The surface this binder covers belongs to a peptidyl-prolyl cis-trans isomerase from Macrostomum lignano. It combines a hydrophobic patch of leucine, methionine and phenylalanine with polar loops and several positively charged lysines and arginines.

Target sequence: MSSGLPSGWSSKVSSKTGRTYYVNDVTKETQWEVPTHPATGDGGHGRGGTVRCLHLLVKHRGSRRPSSWKEQTVTRSQEEAEALVKEFRRRIVSGEASFEQLAELESHCNSAKRGGDLGAFGRGQMQPPFEEAAFALQVGEISDLVYTDSGVHIIKRVA

Starting binder, a miniprotein of 63 residues: QKKKEKKEKMKKFLKMIAKIIPGWRPPQFAQEEDEEMDDDVMDMMYDLLPDRIVRYFRLFFSQ

Predicted complex (target, then binder):
Amino acid sequence: MSSGLPSGWSSKVSSKTGRTYYVNDVTKETQWEVPTHPATGDGGHGRGGTVRCLHLLVKHRGSRRPSSWKEQTVTRSQEEAEALVKEFRRRIVSGEASFEQLAELESHCNSAKRGGDLGAFGRGQMQPPFEEAAFALQVGEISDLVYTDSGVHIIKRVA
Amino acid sequence: QKKKEKKEKMKKFLKMIAKIIPGWRPPQFAQEEDEEMDDDVMDMMYDLLPDRIVRYFRLFFSQ
Repeated sequence: MSSGLPSGWSSKVSSKTGRTYYVNDVTKETQWEVPTHPATGDGGHGRGGTVRCLHLLVKHRGSRRPSSWKEQTVTRSQEEAEALVKEFRRRIVSGEASFEQLAELESHCNSAKRGGDLGAFGRGQMQPPFEEAAFALQVGEISDLVYTDSGVHIIKRVA
Repeated sequence: QKKKEKKEKMKKFLKMIAKIIPGWRPPQFAQEEDEEMDDDVMDMMYDLLPDRIVRYFRLFFSQ
């Protein structure tokens, strides 16, 4: 460990904070945590890879920002938000509705106008529970309920 | 005019954040190159990004 970063990684010191961070020499992405696996380039399923996902978000009164295009002030409880998302998930999984159609009508995120589509993102870019759930999905798979500071989500990985 | 000013302020924010939190890069939806940056994207950033980024975002834009 003393000299051995995994293959393809370099370390640097932040000029702003003085903390050591690590650079993936293949992708040029950086991270604060010591890498535990060799750097992978394109096509690999690594920590620097990306996913593309849709999501549907229902906010509640405890959300970080309890406001949306659908509701100027969100007053429902977390339990009520959970019940809504659970029912939406049931309808999607059963084939009664499409993810995109329900997201367009019901999601509190502004991605609703794009069927919930967030485009591509990598690790470290989103709230940790959202990232963890998204990167655990296979393409085409829909997550269980995911809880973030913004509310209750379901996530569908599309790439 | 307001959209152009918001886009330029967002560019400044992203440049600042890159220096403060090396390794963090905005997701694709926050990197649109069109002149259609708007409040929808800013609201999505508030809703989806890590708390540390959102704290800086609030200070830069709202405070």

At the start, the binder's second helix sets D40, D43 and D47 against target K113, R65 and K59, while its loop from W24 to F29 runs along target A120 and G124 to M126. All structures here are computer models, and every effect on binding is predicted from them, with nothing measured. Each round applies its changes to the best design so far and is compared with that design.

Round 1 tries P22Y+M44E, and predicted binding is weaker. In helix 2, E44 keeps methionine's packing against target N110 and S111, reaches C109 and forms a salt bridge with R114. Loop position 22 has no steady contact before or after. However, the binder shifts, and its W24 and R25 lose contacts with target G124 and Q125, which may outweigh the new charge pair.

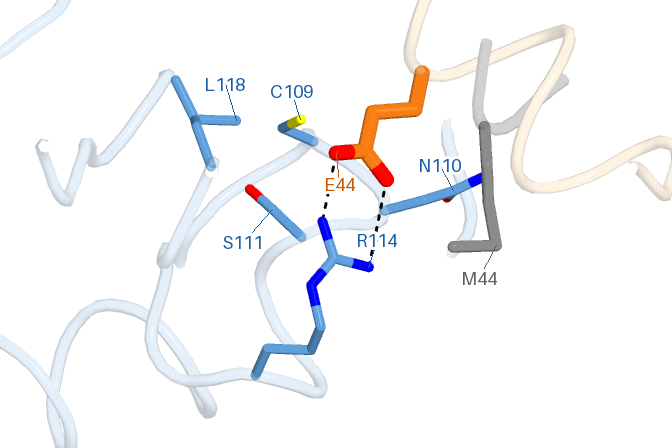
M44E near target C109, N110, S111 and R114, with the old binder laid onto the new pose, the old side chain gray, the new one orange and target residues blue. In every panel, a dashed line is a polar contact in that particular model; the text follows the consensus of the predictions, so the two can differ.

Round 2, Q28E+Y46E, gives stronger predicted binding. In the loop, E28 holds target A120 just as glutamine does. In helix 2, E46 keeps tyrosine's backbone hydrogen bond to target R64 and its packing against R65, and adds a salt bridge to R65. Extra negative charge plausibly suits this basic surface, though the two contributions cannot be separated. Both changes are carried forward.

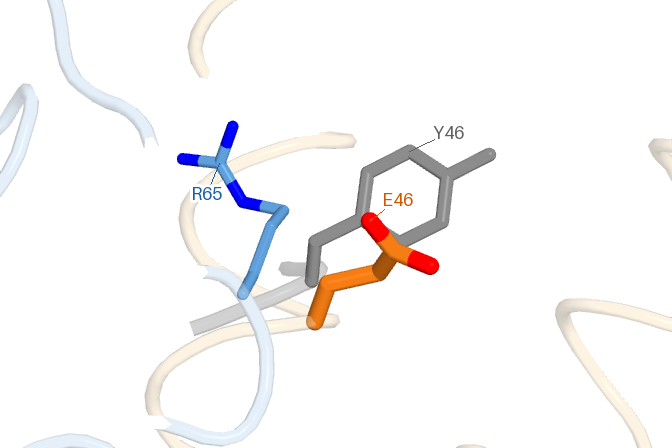
Y46E beside target R65.

In round 3, P27I+D43L makes predicted binding much weaker. Loop residue P27 rests against target M126, whereas I27 finds no steady partner, and its neighbor E28 lets go of target A120. In helix 2, L43 touches target R65 and N110 but cannot make aspartate's salt bridge or hydrogen bond. Proline restricts the backbone, so removing it may loosen the loop.

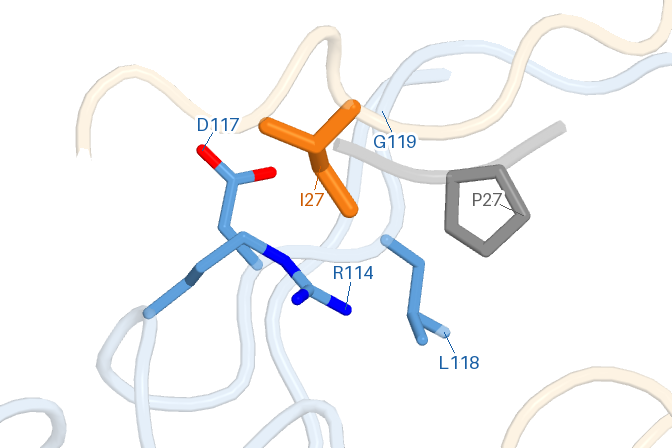
P27I with target R114, D117, L118 and G119, the old binder laid onto the new pose.

Round 4 brings D47Y+L49M, and predicted binding is far weaker. D47, in helix 2, pairs with both target K59 and R65. Tyrosine packs against them and hydrogen bonds to R65, but offers no charge. In the following loop, M49 keeps its backbone bond to target R64 and adds contact with M126. The extra packing seems a poor trade for the salt bridges and for hydrogen bonds lost at target N110.

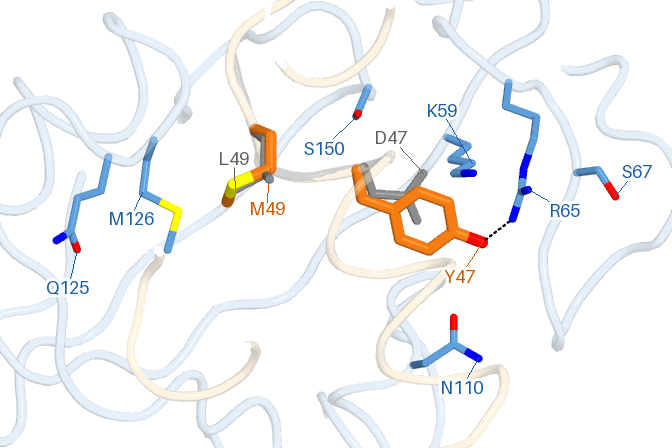
D47Y+L49M among target K59, R65, M126 and S150.

With D51Y+V54K in round 5, predicted binding is much weaker. Both positions lie in helix 3 beside target R64. Tyrosine gives up D51's salt bridge to that arginine and makes no steady contact. Lysine pairs with target D149, but replaces valine's packing against R64 with a nearby positive charge. Together they probably turn attraction to R64 into repulsion.

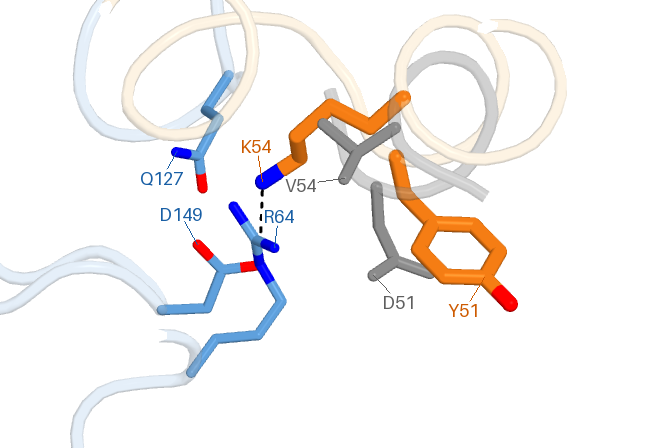
D51Y+V54K near target R64, Q127 and D149.

Round 6 tests F29W+P50L, with much weaker predicted binding as the result. Loop residue 29 moves from target M126 to L118. L50, just before helix 3, keeps proline's contacts with target Q125 and M126, adds G124 and P128, and makes a backbone bond to Q125. Meanwhile, binder D40 and M44 lose contacts with target N110 and C109, so the larger side chains may disturb how helix 2 sits.

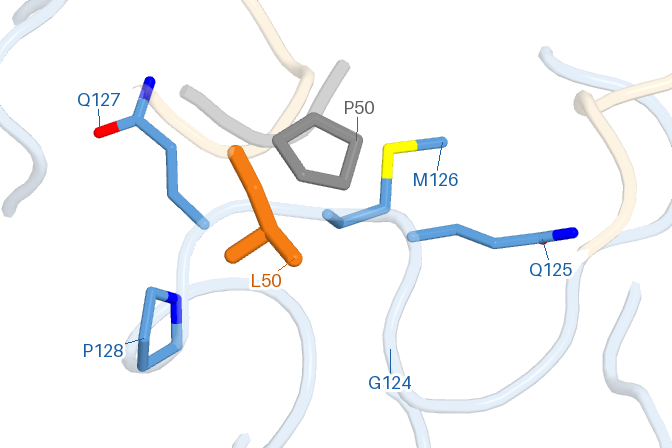
P50L against the target stretch from G124 to P128.

For F29Y+M44T, in round 7, predicted binding is far weaker. Y29 still touches target M126 and also reaches L118. The short, branched T44 retains target C109 but loses N110 and S111, and farther away binder D51 loses its salt bridge to target R64. Threonine's limited reach and lower helix preference could both matter, but the tyrosine may also contribute.

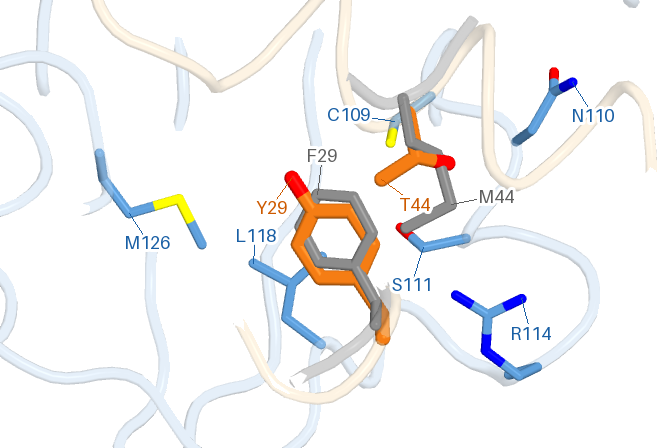
F29Y+M44T with target C109, N110, S111, L118 and M126.

Round 8 introduces E28F+L49H, and predicted binding is much weaker. Beforehand, these loop residues hydrogen bond through their backbones to target A120 and R64, respectively. Afterward, the binder cannot be placed reliably on the target, so there are no trustworthy new contacts to explain the loss.

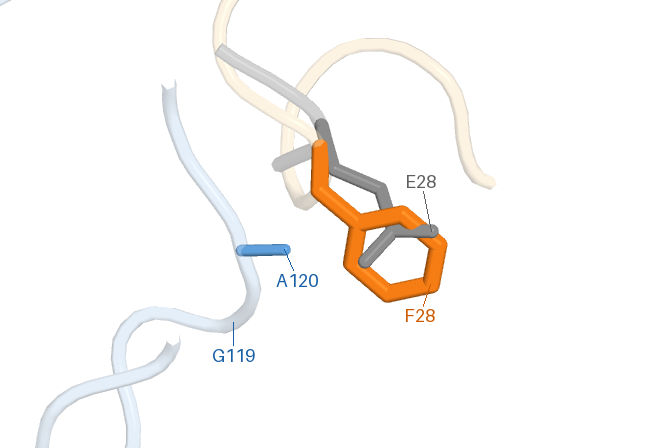
E28F with target G119 and A120.

F29V+L48A, in round 9, leaves predicted binding far weaker. V29 touches target R114 in place of M126. At the end of helix 2, A48 keeps leucine's contact with target L118 and its backbone bond to Q127, and also meets M126. The binder shifts and loses hydrogen bonds to target G124 and N110, perhaps because two smaller side chains cannot cover the hydrophobic patch from the original position.

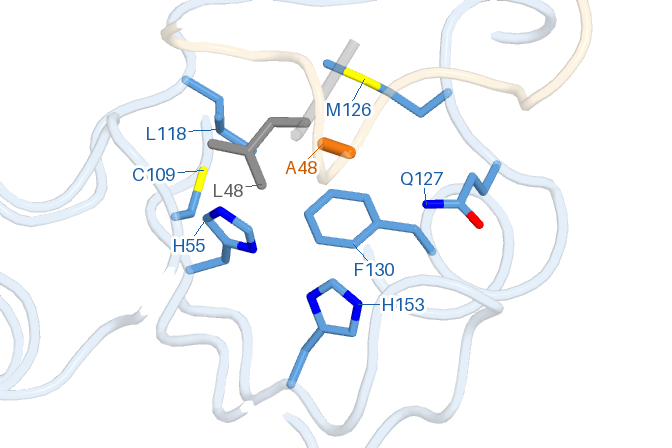
L48A among target H55, L118, M126, Q127 and F130.

Round 10 makes D40E+L48Q, and predicted binding is about the same. E40 preserves the salt bridge to target K113, though its side chain no longer hydrogen bonds to N110. Q48, like leucine, lies against target L118 and keeps the backbone bond to Q127. Retaining charge at one site and approximate size at the other appears sufficient. Neither change is kept.

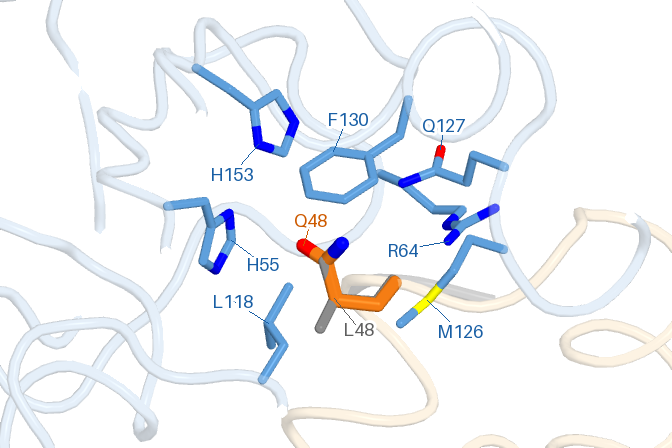
L48Q among target H55, L118, Q127 and F130.

In round 11, P22F+F29L yields much weaker predicted binding. F22 gains a backbone hydrogen bond to target Q125 where proline has no steady contact, but L29 loses phenylalanine's hold on target M126. The pose moves, and binder W24, R25 and P27 all lose contacts. Either the proline's stiffness or the aromatic ring could be helping to position this loop.

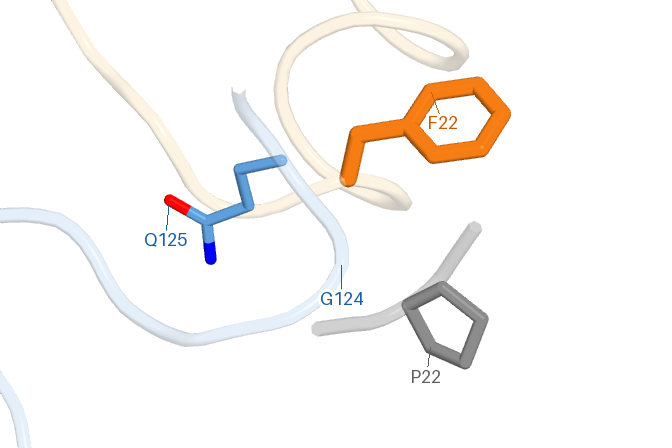
P22F near target G124 and Q125, the old binder laid onto the new pose.

Round 12 pairs W24M+D47T, and predicted binding is far weaker. Methionine lacks the ring NH with which tryptophan can bond to the backbone of target G124, and it leaves Q125 to only graze L118. T47 keeps its backbone bonds to target Q127 and S150, but trades the K59 and R65 salt bridges for contact with C109. The binder shifts and its R25, P27 and E28 lose contacts, suggesting that the loop has come loose.

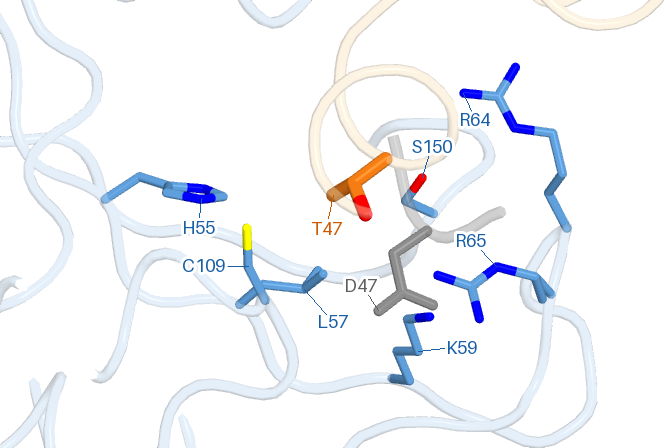
D47T with target K59, R65, C109 and S150.

With L14F+G23E in round 13, predicted binding is stronger. Neither position 14 in helix 1 nor position 23 in the loop touches the target steadily, before or after, and binder W24 even loses its bond to target G124. The contacts do not explain the gain; an effect on the binder's own fold or overall charge is possible. Both changes join the best design so far.

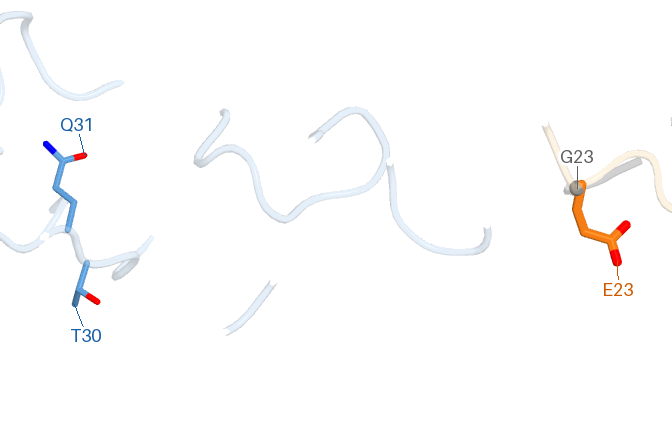
G23E with target T30 and Q31.

Round 14, W24Y+D47T, leaves predicted binding essentially unchanged. Y24 reproduces tryptophan's packing against target Q125 and its hydrogen bond to that residue's backbone. T47 again gives up the salt bridges while keeping its backbone bonds. This suggests that the loss in round 12 owes more to removing the aromatic residue at 24, although the parent designs differ. The pair is not adopted.

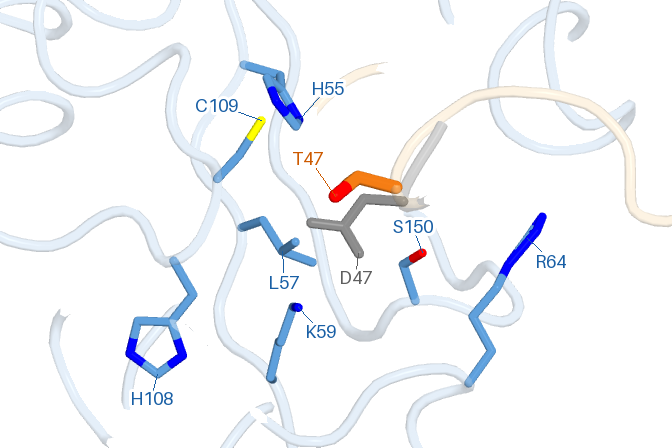
D47T near target L57, K59, C109 and S150.

Round 15 applies M44E+M45I, and predicted binding comes out weaker. E44 again keeps the packing against target N110 and S111 and adds a salt bridge to R114. Its helix neighbor at 45 has no steady target contact as either residue. The interface offers no clear cause, though the beta-branched isoleucine may suit the helix less well than methionine.

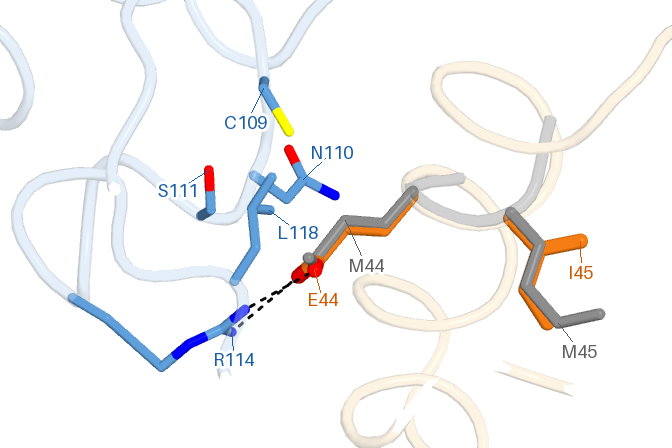
M44E+M45I near target N110, S111 and R114.

After F29Y+D51Q in round 16, predicted binding is weaker. Y29 maintains contact with target M126. Q51 reduces the salt bridge with target R64 to a hydrogen bond, and binder V54 and R58 also lose contacts with that arginine. A looser hold on R64 is a likely reason, in line with round 5, but a cost from tyrosine cannot be excluded.

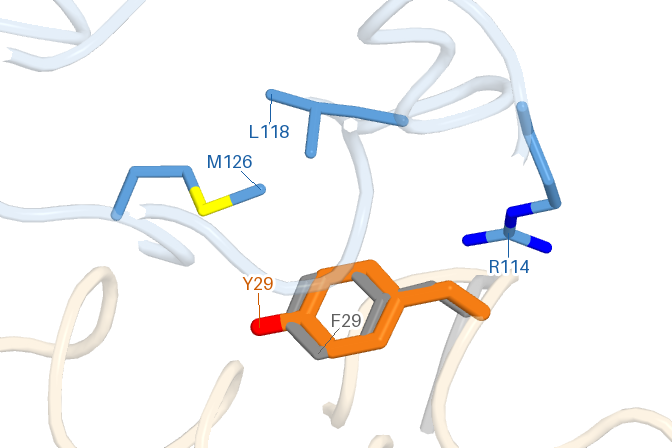
F29Y with target R114, L118 and M126.

Round 17 combines D38V+M44E, and predicted binding is stronger. Position 38, in helix 2, makes no steady target contact either way. E44 adds the salt bridge to target R114 while still lying against N110 and S111, and binder L48 gains contact with target H55. The same bridge appears in rounds 1 and 15, so it cannot alone explain the outcome, and the accompanying change seems to matter. Both changes are carried forward.

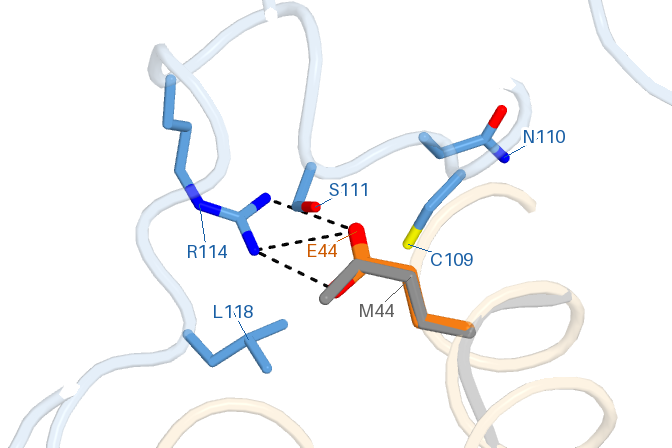
M44E beside target N110, S111 and R114.

In round 18, D43L+R58I makes little difference to predicted binding. L43 replaces aspartate's polar bonds to target R65 and N110 with packing alone, and I58 in helix 3 loses arginine's glancing contact with target R64 and R65. Tolerance of L43 here points toward P27I as the larger problem in round 3, though removing a positive charge near target arginines may offset a cost. Neither change is retained.

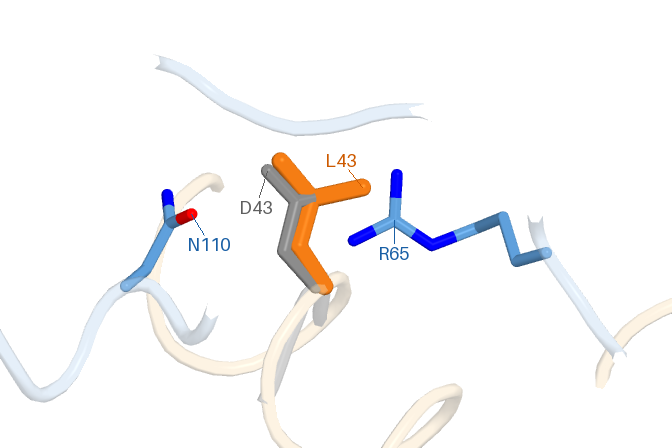
D43L with target R65 and N110, the old binder laid onto the new pose.

Round 19 tries E46R+D47P, and predicted binding is much weaker. The original residues engage target K59, R64, R65, Q127 and S150, whereas the variant has no dependable modelled placement. Any explanation rests on general chemistry: arginine brings positive charge to a positive patch, and proline can distort a helix whose backbone bonds to the target.

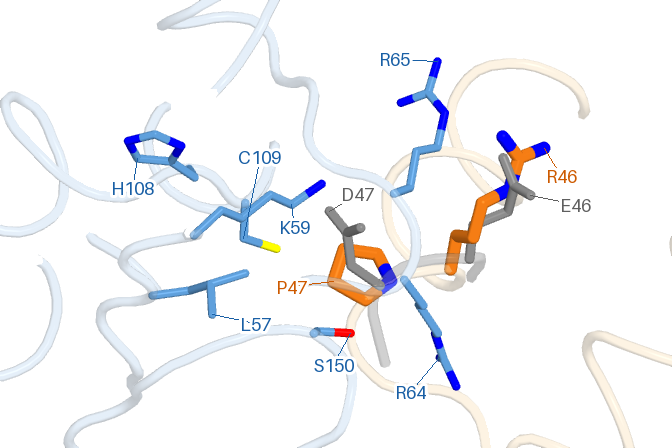
E46R+D47P with target K59, R64, R65 and S150.

The best design overall comes from round 17 and carries L14F+G23E+Q28E+D38V+M44E+Y46E. Its predicted binding is much stronger than that of the starting design, and its interface is modelled with confidence.

Final sequence: QKKKEKKEKMKKFFKMIAKIIPEWRPPEFAQEEDEEMVDDVMDEMEDLLPDRIVRYFRLFFSQ

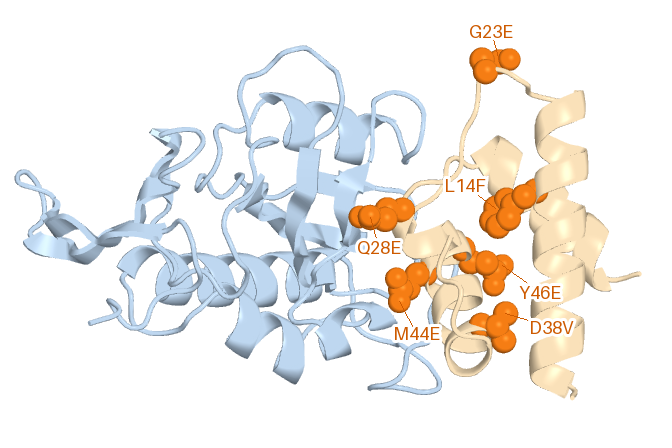
The final complex, with the target pale blue, the binder pale orange and side chains that differ from the start as orange spheres.

For this target, the predictions favor a binder with an acidic face. Binder D40 meets target K113, E44 meets R114, D43 and D47 meet R65, D47 also meets K59, and D51 meets R64, with binder E46 and a small hydrophobic V54 alongside. Not every charge appears essential, since L43 and T47 are each tolerated in one pairing, but both variants that remove D51 have weaker predicted binding. The backbone of binder residues 46 to 49 also carries the interface, through bonds to target R64, Q127 and S150, and position 48 suits a side chain about the size of leucine or glutamine against target L118.

The predictions also favor a well-seated loop along target A120 and G124 to M126, with a hydrogen-bonding aromatic at binder position 24, proline at 27 and phenylalanine at 29, supported by P50. Every replacement of F29 accompanies weaker predicted binding, although, as with all these preferences, the evidence comes from paired changes. Positions without steady target contact, such as 14, 23 and 38, are worth exploring too. The predictions disfavor positive charge near target R64 and R65, proline or a bulky ring at binder position 47, and changes that gain a local contact while dislodging the loop or helix 2.